The target is thioredoxin: MSDLIINTTDANFDQDVLQSDVPVLVDFWATWCGPCKAIAPILEDLATEYQGKVKIVKVDVDNNPQAASRFGIRNIPTLFVFKGGEKVDSVMGLQPKAELAKVLDKHL

The starting antibody Fv, with heavy (HC) and light (LC) chains each numbered sequentially, is: VH: EVQLVQSGAEVKKPGSSVKVSCKASGYTFTTYAISWVRQAPGQGLEWMGEIFAYVDDTYYAQKFQGRVTITADESTSTAYMELSSLRSEDTAVYYCARGLNDNQFSALYWGQGTLVTVSS VL: NFMLTQPHSVSESPGKTVTISCTRSSGSNGFSYVQWYQQRPGSAPTTVIYRDSERPSGVPDRFSGSIDSSSNSASLTISGLKTEDEADYYCQSLDSKLKSGVFGGGTKLTVL

Predicted structure:
């Protein structure tokens, strides 16, 4: 896991996501989730490519149930885009890198 | 069209093993998990385990831990479930199922089932 | 392990509406999507509801699913009941603590 990706917590979610001055891609995941593991290298690539433009944050739903409950997370992987403290987009399940990039580009 | 085609029925003796195959078609095999579910005669559905082949990620129900092995062959788009140390209680229909890409341990498409009979 | 509790049986007349409940017991931190499976006698299960309320292609819109998070339950509702709907119905969810799938015990629907 690179230094560019933030593993947030229930306590830090507002600071890491809602108070960000750039759009944030939030990945809700768990260690038992195969598709989540398949997305991880894609998120590393995107973190590098969008450095300074988009912040990538991960939420382990087993260890941070408040963040998951707050946004009604029922499935993983779930990816939300936050901009200006509001959810502006979502992507469910394993997606190709190009599709995730299209979603991020919409909100730059 | 997503299809899951399972191997044929088997008759086994107690103490032996059985290996059931599940050949998938109509989608990219590695992007969805394959779950295994069994149903004893007159009983409900029982989840056994799951494999997500892209990262070789496997999970087993606690009841079957140590007796079940789930594998996949990406080159043939085929998943396998092997159950060892068979007993008469293992007589059941065994199903494979393809899940969702955003919800683990689920089923959207089902195989036709494979009857495994364990008798002396 | 948490359990998904369903009524053992329900019955209703053709043309009427039936609701089958699925209630989660304690023992898990999360409540994931609920799926519903239909199994006619002698047949493999088929999925009639996934992701709480979505229907696969080919499933009639008289099948609907819903969630009541306040009571930690899910429901399958079948309106305009037909004799062909007579089957066993199973709910299913995951237990994220045990990293396993969980089925309800099943409900036998009789259409009289």
């Amino acid at each position: 896991m690179s230094d560019l990706i933030i593993n947030t917590t229930d306590a830090n979610f507002d600071q890491d996501v809602l108070q960000s001055d750039v759009p944030v891609l939030v990945d809700f995941w768990a260690t038992w989730c195969g598709p989540c593991k398949a997305i991880a290298p894609i998120l590393e690539d995107l973190a590098t490519e969008y450095q300074g433009k988009v912040k990538i944050v991960k939420v382990d739903v087993d260890n941070n149930p408040q963040a998951a409950s707050r946004f009604g997370i029922r499935n993983i992987p779930t990816l939300f885009v936050f901009k200006g403290g509001e959810k502006v987009d979502s992507v469910m399940g394993l997606q190709p890198k190009a599709e995730l990039a299209k979603v991020l580009d919409k909100h730059l | 069209e997503v299809q899951l085609v399972q191997s044929g029925a088997e008759v086994k003796k107690p103490g032996s093993s059985v290996k059931v195959s599940c050949k998938a078609s109509g989608y990219t095999f590695t992007t969805y998990a394959i779950s295994w579910v069994r149903q004893a005669p007159g009983q409900g559905l029982e989840w056994m385990g799951e494999i997500f082949a892209y990262v070789d990620d496997t999970y087993y129900a606690q009841k079957f831990q140590g007796r079940v092995t789930i594998t996949a062959d990406e080159s043939t788009s085929t998943a396998y479930m092997e159950l060892s140390s068979l007993r008469s209680e293992d007589t059941a229909v065994y199903y494979c199922a393809r899940g969702l890409n955003d919800n683990q341990f689920s089923a959207l498409y089902w195989g036709q089932g494979t009857l495994v009979t364990v008798s002396s | 392990n948490f359990m998904l509790t369903q009524p053992h049986s329900v019955s209703e007349s053709p043309g009427k509406t039936v609701t089958i409940s699925c209630t989660r017991s304690s023992g898990s931190n999360g409540f994931s999507y609920v799926q519903w499976y239909q199994q006619r006698p002698g047949s493999a299960p088929t999925t009639v509801i996934y992701r709480d309320s979505e229907r696969p292609s080919g499933v009639p819109d008289r099948f609907s699913g819903s969630i009541d998070s306040s009571s930690n339950s899910a429901s399958l509702t079948i309106s305009g009941l037909k004799t062909e709907d007579e089957a066993d119905y199973y709910c299913q969810s995951l237990d994220s603590k045990l990293k396993s799938g969980v089925f309800g015990g099943g409900t036998k629907l009789t259409v009289l």

All structures and outcomes here come from computation, not from experiment.

## Mutant 1

Consider HC A33→Y, which replaces a CDR-H1 alanine that has no steady target contact. It helps predicted binding, and the mutant becomes the incumbent, the best design so far. The tyrosine packs against target P35 and hydrogen-bonds to the target G34 backbone, probably bridging a gap that alanine cannot span.

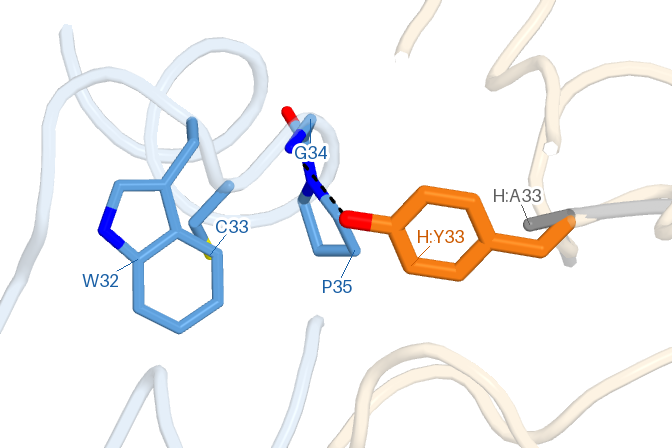
HC A33→Y beside target G34 and P35, with the old side chain gray, the new one orange and target residues blue. These views use one predicted model apiece and draw its polar contacts as dashes; the text counts only contacts that most of the models share.

## Mutant 2

HC D102→I replaces an aspartate contacting target N75 and M92, while LC Y33→D removes a ring lying against target R74 and N75. The outcome is a loss of predicted binding. Isoleucine meets target N75, I76 and M92, and the new aspartate hydrogen-bonds to N75, but the binder shifts position. Either mutation could be responsible.

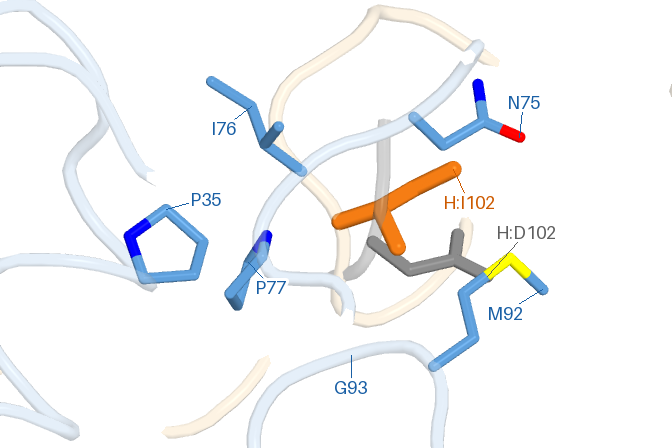
HC D102→I near target N75, I76 and M92.

## Mutant 3

HC N101→L alters a CDR-H3 asparagine that grazes target P35, P77, G93 and L94. The consequence is that modelled binding worsens sharply. Leucine only brushes target P35, I76 and P77, and HC Q104 loses its hydrogen bond to the target I76 backbone. The small polar amide may help seat the loop.

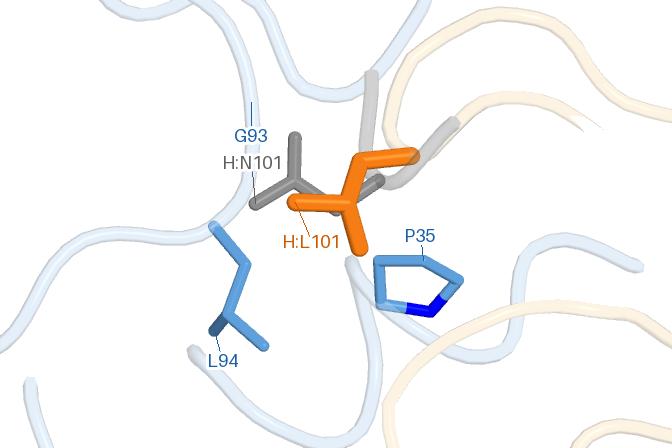
HC N101→L near target P35, G93 and L94.

## Mutant 4

HC N103→S changes a residue that skims target I76, and LC N29→F one without steady contact. The model estimates that the pair diminishes binding. Serine still skims I76, and phenylalanine hardly reaches target R74. The HC Q104 hydrogen bond moves from the backbone of target I76 to that of W32, suggesting a disturbed CDR-H3.

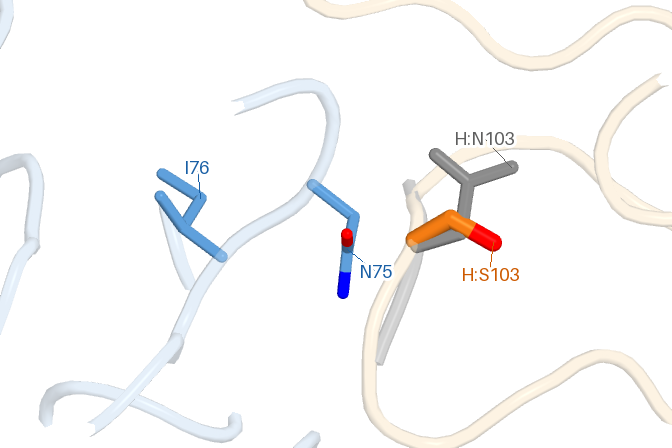
HC N103→S beside target N75 and I76.

## Mutant 5

HC N101→Y enlarges the asparagine near target G93 and L94. HC Q104→V removes a glutamine that rests on target W32 and C33 and bonds to the I76 backbone. The takeaway is that predicted binding deteriorates greatly. The complex cannot be modelled reliably, so contacts offer no explanation.

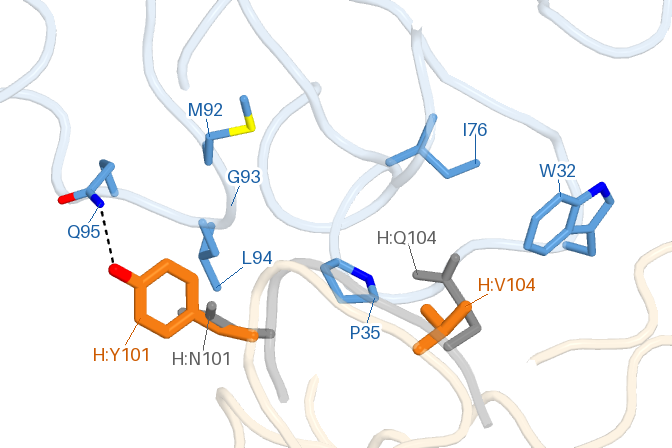
HC N101→Y and HC Q104→V with target W32, I76 and L94.

## Mutant 6

Take HC T31→W, LC Y33→P and LC L98→S together. The threonine touches target L94, the tyrosine touches target R74 and N75, and the leucine has no steady partner. The combination helps predicted binding and becomes the incumbent.

Tryptophan spreads across target L94, Q95 and P96, proline keeps the target R74 contact, and serine stays out of contact. Covering more nonpolar surface with the indole is a plausible benefit, although no mutant isolates it.

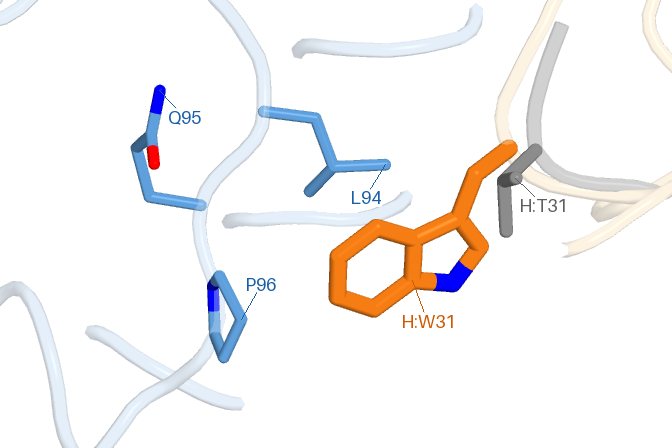
HC T31→W beside target L94, Q95 and P96.

## Mutant 7

HC N101→Y accompanies LC G30→K and LC F31→V. The asparagine now lies against target G93 and L94 and hydrogen-bonds to the L94 backbone; the glycine grazes target I73 and R74, and the phenylalanine rests on I73. The outcome is a large loss of computed binding.

Lysine reaches target D62 and P65, and valine meets target V61 and I73 through I76, but tyrosine retains only target G93. The lost bonds to L94 may outweigh the added light-chain contacts.

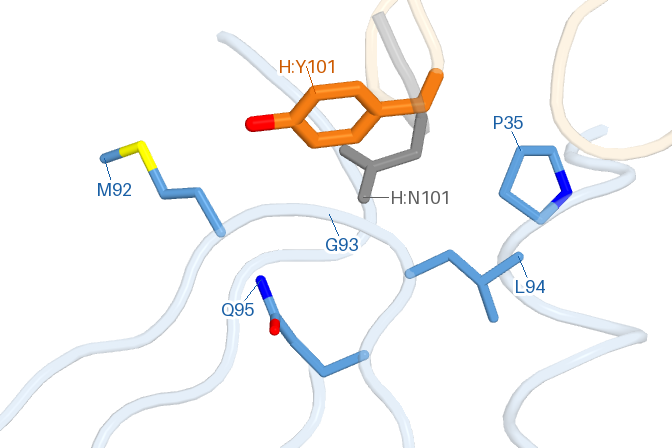
HC N101→Y near target G93 and L94.

## Mutant 8

HC D57→N removes a salt bridge to target K37, LC S32→G changes a residue whose backbone bonds to target R74, and LC S96→R replaces a serine without steady contact. With these mutations, predicted binding holds.

Asparagine bonds to the target G34 backbone, glycine preserves the R74 bond, and arginine lies on target W32 while pairing with target D62. Gains and losses may cancel.

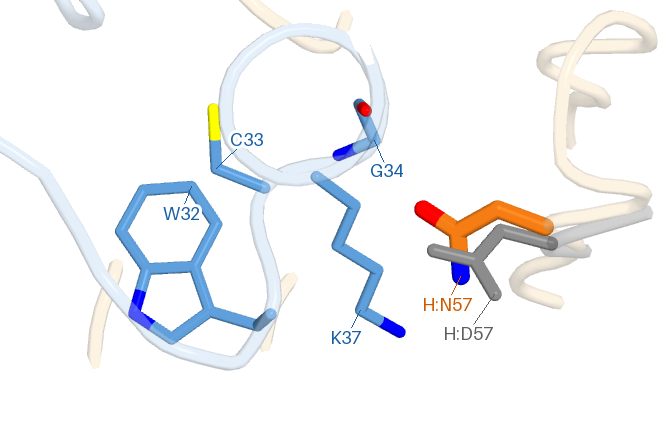
HC D57→N beside target G34 and K37.

## Mutant 9

HC N101→M, LC G30→Q and LC F31→I replace the asparagine bonded to target L94 and the two residues beside target I73. The model estimates greatly diminished binding. No dependable binding geometry emerges to explain this, though the result resembles earlier replacements of HC N101.

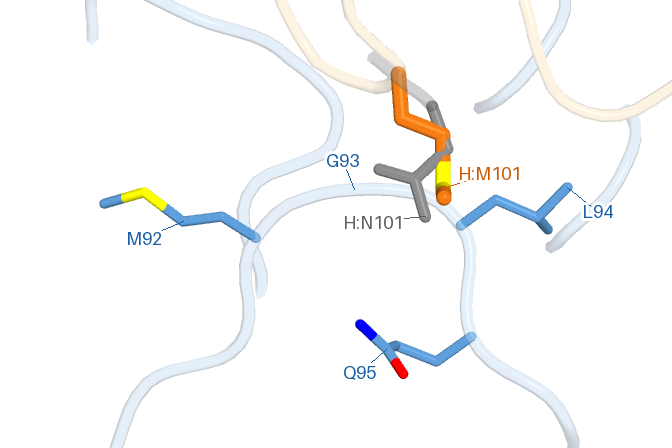
HC N101→M with target M92, G93 and L94.

## Mutant 10

Now consider LC S96→R alone, at a serine with no steady target partner. It leaves predicted binding essentially unchanged and is not kept. Arginine again contacts target W32 and forms a salt bridge with target D62, while HC N101 loses its backbone-to-backbone bond with target L94. That loss, or the cost of desolvating charges, may offset the new bridge.

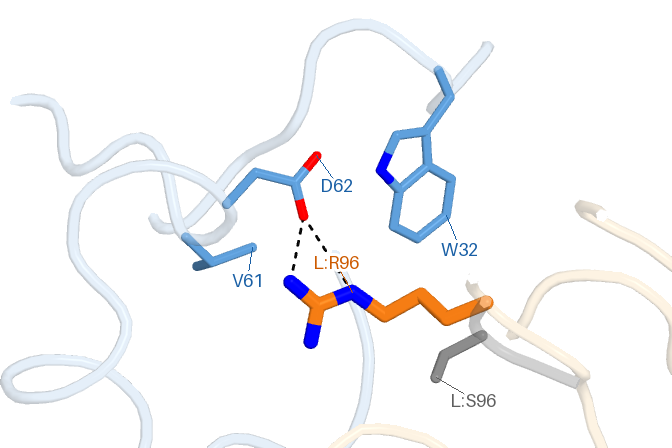
LC S96→R beside target W32 and D62.

## Mutant 11

HC N101→P replaces the partner of target L94. LC G30→N and LC R51→N alter glancing contacts, the former with target I73 and R74, the latter with target N75 and M92. The outcome is a loss of modelled binding.

LC N51 bonds to target N75, LC N30 finds no steady partner, and proline keeps only target G93. Proline has neither a backbone NH nor a side-chain amide, which probably explains the missing L94 bonds.

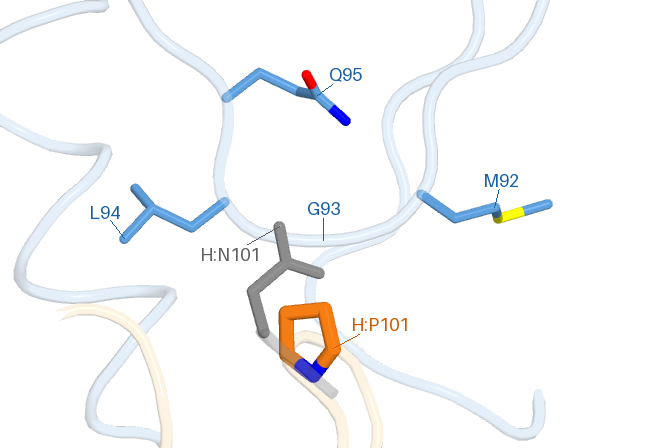
HC N101→P near target G93 and L94.

## Mutant 12

LC F31→L and LC P33→L change CDR-L1 residues resting on target I73 and R74, respectively. As a consequence, predicted binding improves, and both leucines pass into the new incumbent.

LC L31 touches target W32 and I73 through I76, while LC L33 covers target R74 and N75. Flexible aliphatic side chains may follow this loop more closely than rings do, though the two contributions cannot be separated.

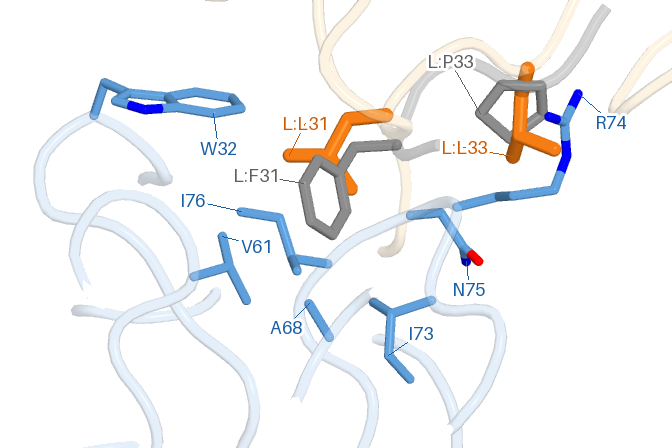
LC F31→L and LC P33→L with target W32 and I73 through I76.

## Mutant 13

HC N103→D, LC G30→E and LC S32→D all add negative charge. The asparagine brushes target N75 and I76, the glycine brushes target I73 and R74, and the serine hydrogen-bonds to R74. The takeaway is that expected binding holds steady, so the incumbent stays.

HC D103 gains packing and bonds to the target I76 backbone, but LC E30 has no steady contact and LC D32 holds R74 only through its backbone. These effects may balance.

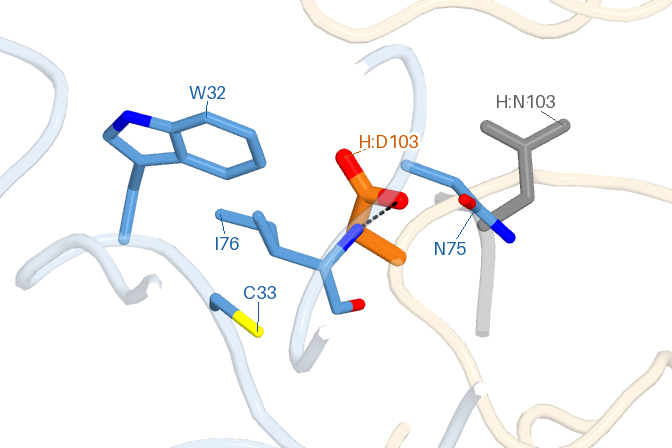
HC N103→D near target W32, N75 and I76.

## Mutant 14

Turn to HC Q104→Y with LC L33→Y. The glutamine touches target W32 and bonds to the target I76 backbone; the leucine covers target R74 and N75. The pair hurts predicted binding. LC Y33 keeps the leucine's partners, whereas HC Y104 merely grazes those same residues. Losing the glutamine's interactions is a likely contributor.

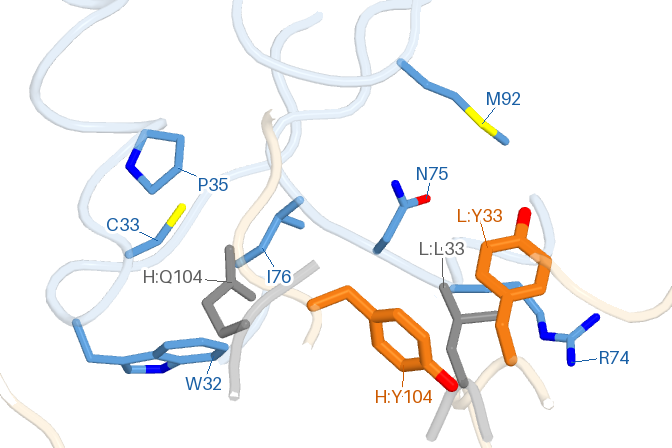
HC Q104→Y and LC L33→Y with target W32, R74, N75 and I76.

## Mutant 15

HC Q104→V removes the same glutamine from target W32 and I76, and LC D52→Y removes a salt bridge to target R74. The outcome is a steep loss of predicted binding. Valine makes no steady contact, while tyrosine packs against and hydrogen-bonds to R74 without balancing its charge. Both changes may contribute.

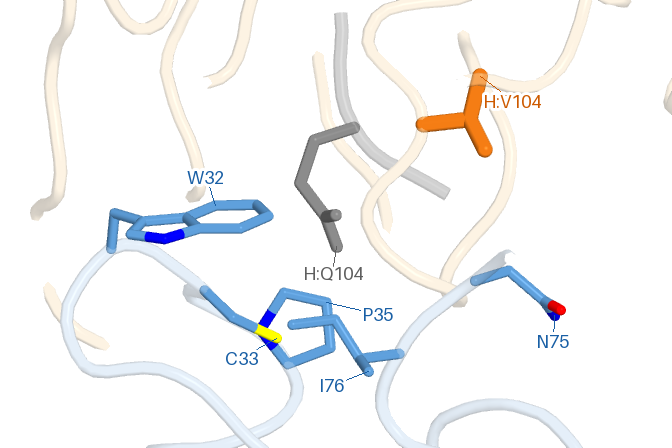
HC Q104→V near target W32 and I76.

## Mutant 16

HC F52→M replaces a ring lying on target G34 and P35, and HC N103→M a residue skimming target N75 and I76. Here computed binding worsens markedly. The methionines keep similar contacts, so local packing explains little. Elsewhere HC N101 loses its packing against target L94 and HC Q104 its bond to target I76, hinting at an indirect effect on CDR-H3.

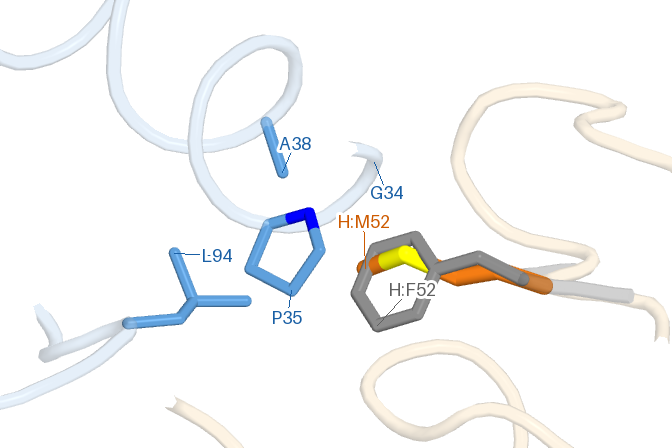
HC F52→M beside target G34 and P35.

## Mutant 17

HC Y59→R and LC S96→R change residues now touching target W32. HC D102→L replaces one that touches target M92 and bonds through its backbone to target N75 and I76. The model estimates diminished binding.

HC R59 stays on W32, but LC R96 has no steady contact. Leucine meets target N75, M92 and G93 without the backbone bonds, and the HC D57 bridge to target K37 disappears. These polar losses may explain the decline.

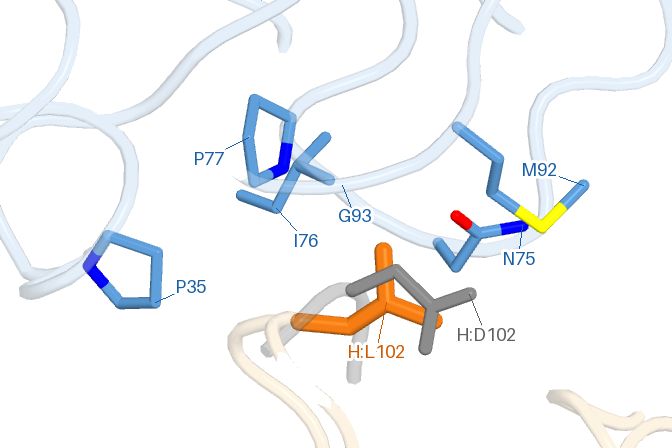
HC D102→L near target N75, I76 and M92.

## What thioredoxin wants from a binder

The best design is mutant 12, carrying HC T31→W, HC A33→Y, LC F31→L, LC Y33→L and LC L98→S. Its interface is confidently modelled, and it is predicted to bind far better than the starting design.

Its sequence is: VH: EVQLVQSGAEVKKPGSSVKVSCKASGYTFTWYYISWVRQAPGQGLEWMGEIFAYVDDTYYAQKFQGRVTITADESTSTAYMELSSLRSEDTAVYYCARGLNDNQFSALYWGQGTLVTVSS VL: NFMLTQPHSVSESPGKTVTISCTRSSGSNGLSLVQWYQQRPGSAPTTVIYRDSERPSGVPDRFSGSIDSSSNSASLTISGLKTEDEADYYCQSLDSKSKSGVFGGGTKLTVL

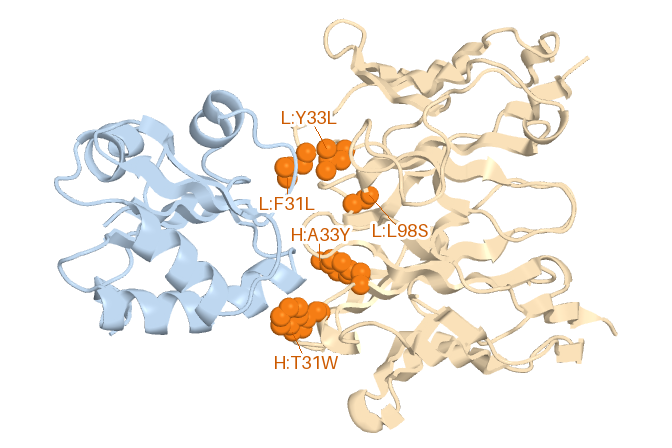
The final complex, with the target pale blue, the binder pale orange and side chains that differ from the start as orange spheres.

The predictions favor tyrosine at HC 33 against target G34 and P35, the only gain traced to a single mutation. In combinations, they favor tryptophan at HC 31 over target L94 and P96, and leucines at LC 31 and 33 along target I73 through I76.

They also favor a polar CDR-H3 that hydrogen-bonds to the target backbone, with HC N101 at target L94 and HC D102 and Q104 at target I76. Every mutant replacing one of these fares worse, although only HC N101 is tested alone. On less direct evidence, they support keeping aromatic HC F52 on target G34 and P35 and acidic LC D52 opposite target R74.

The predictions discourage hydrophobic or aromatic replacements at those CDR-H3 positions, and show no benefit from extra charge around the interface, even when it creates a salt bridge.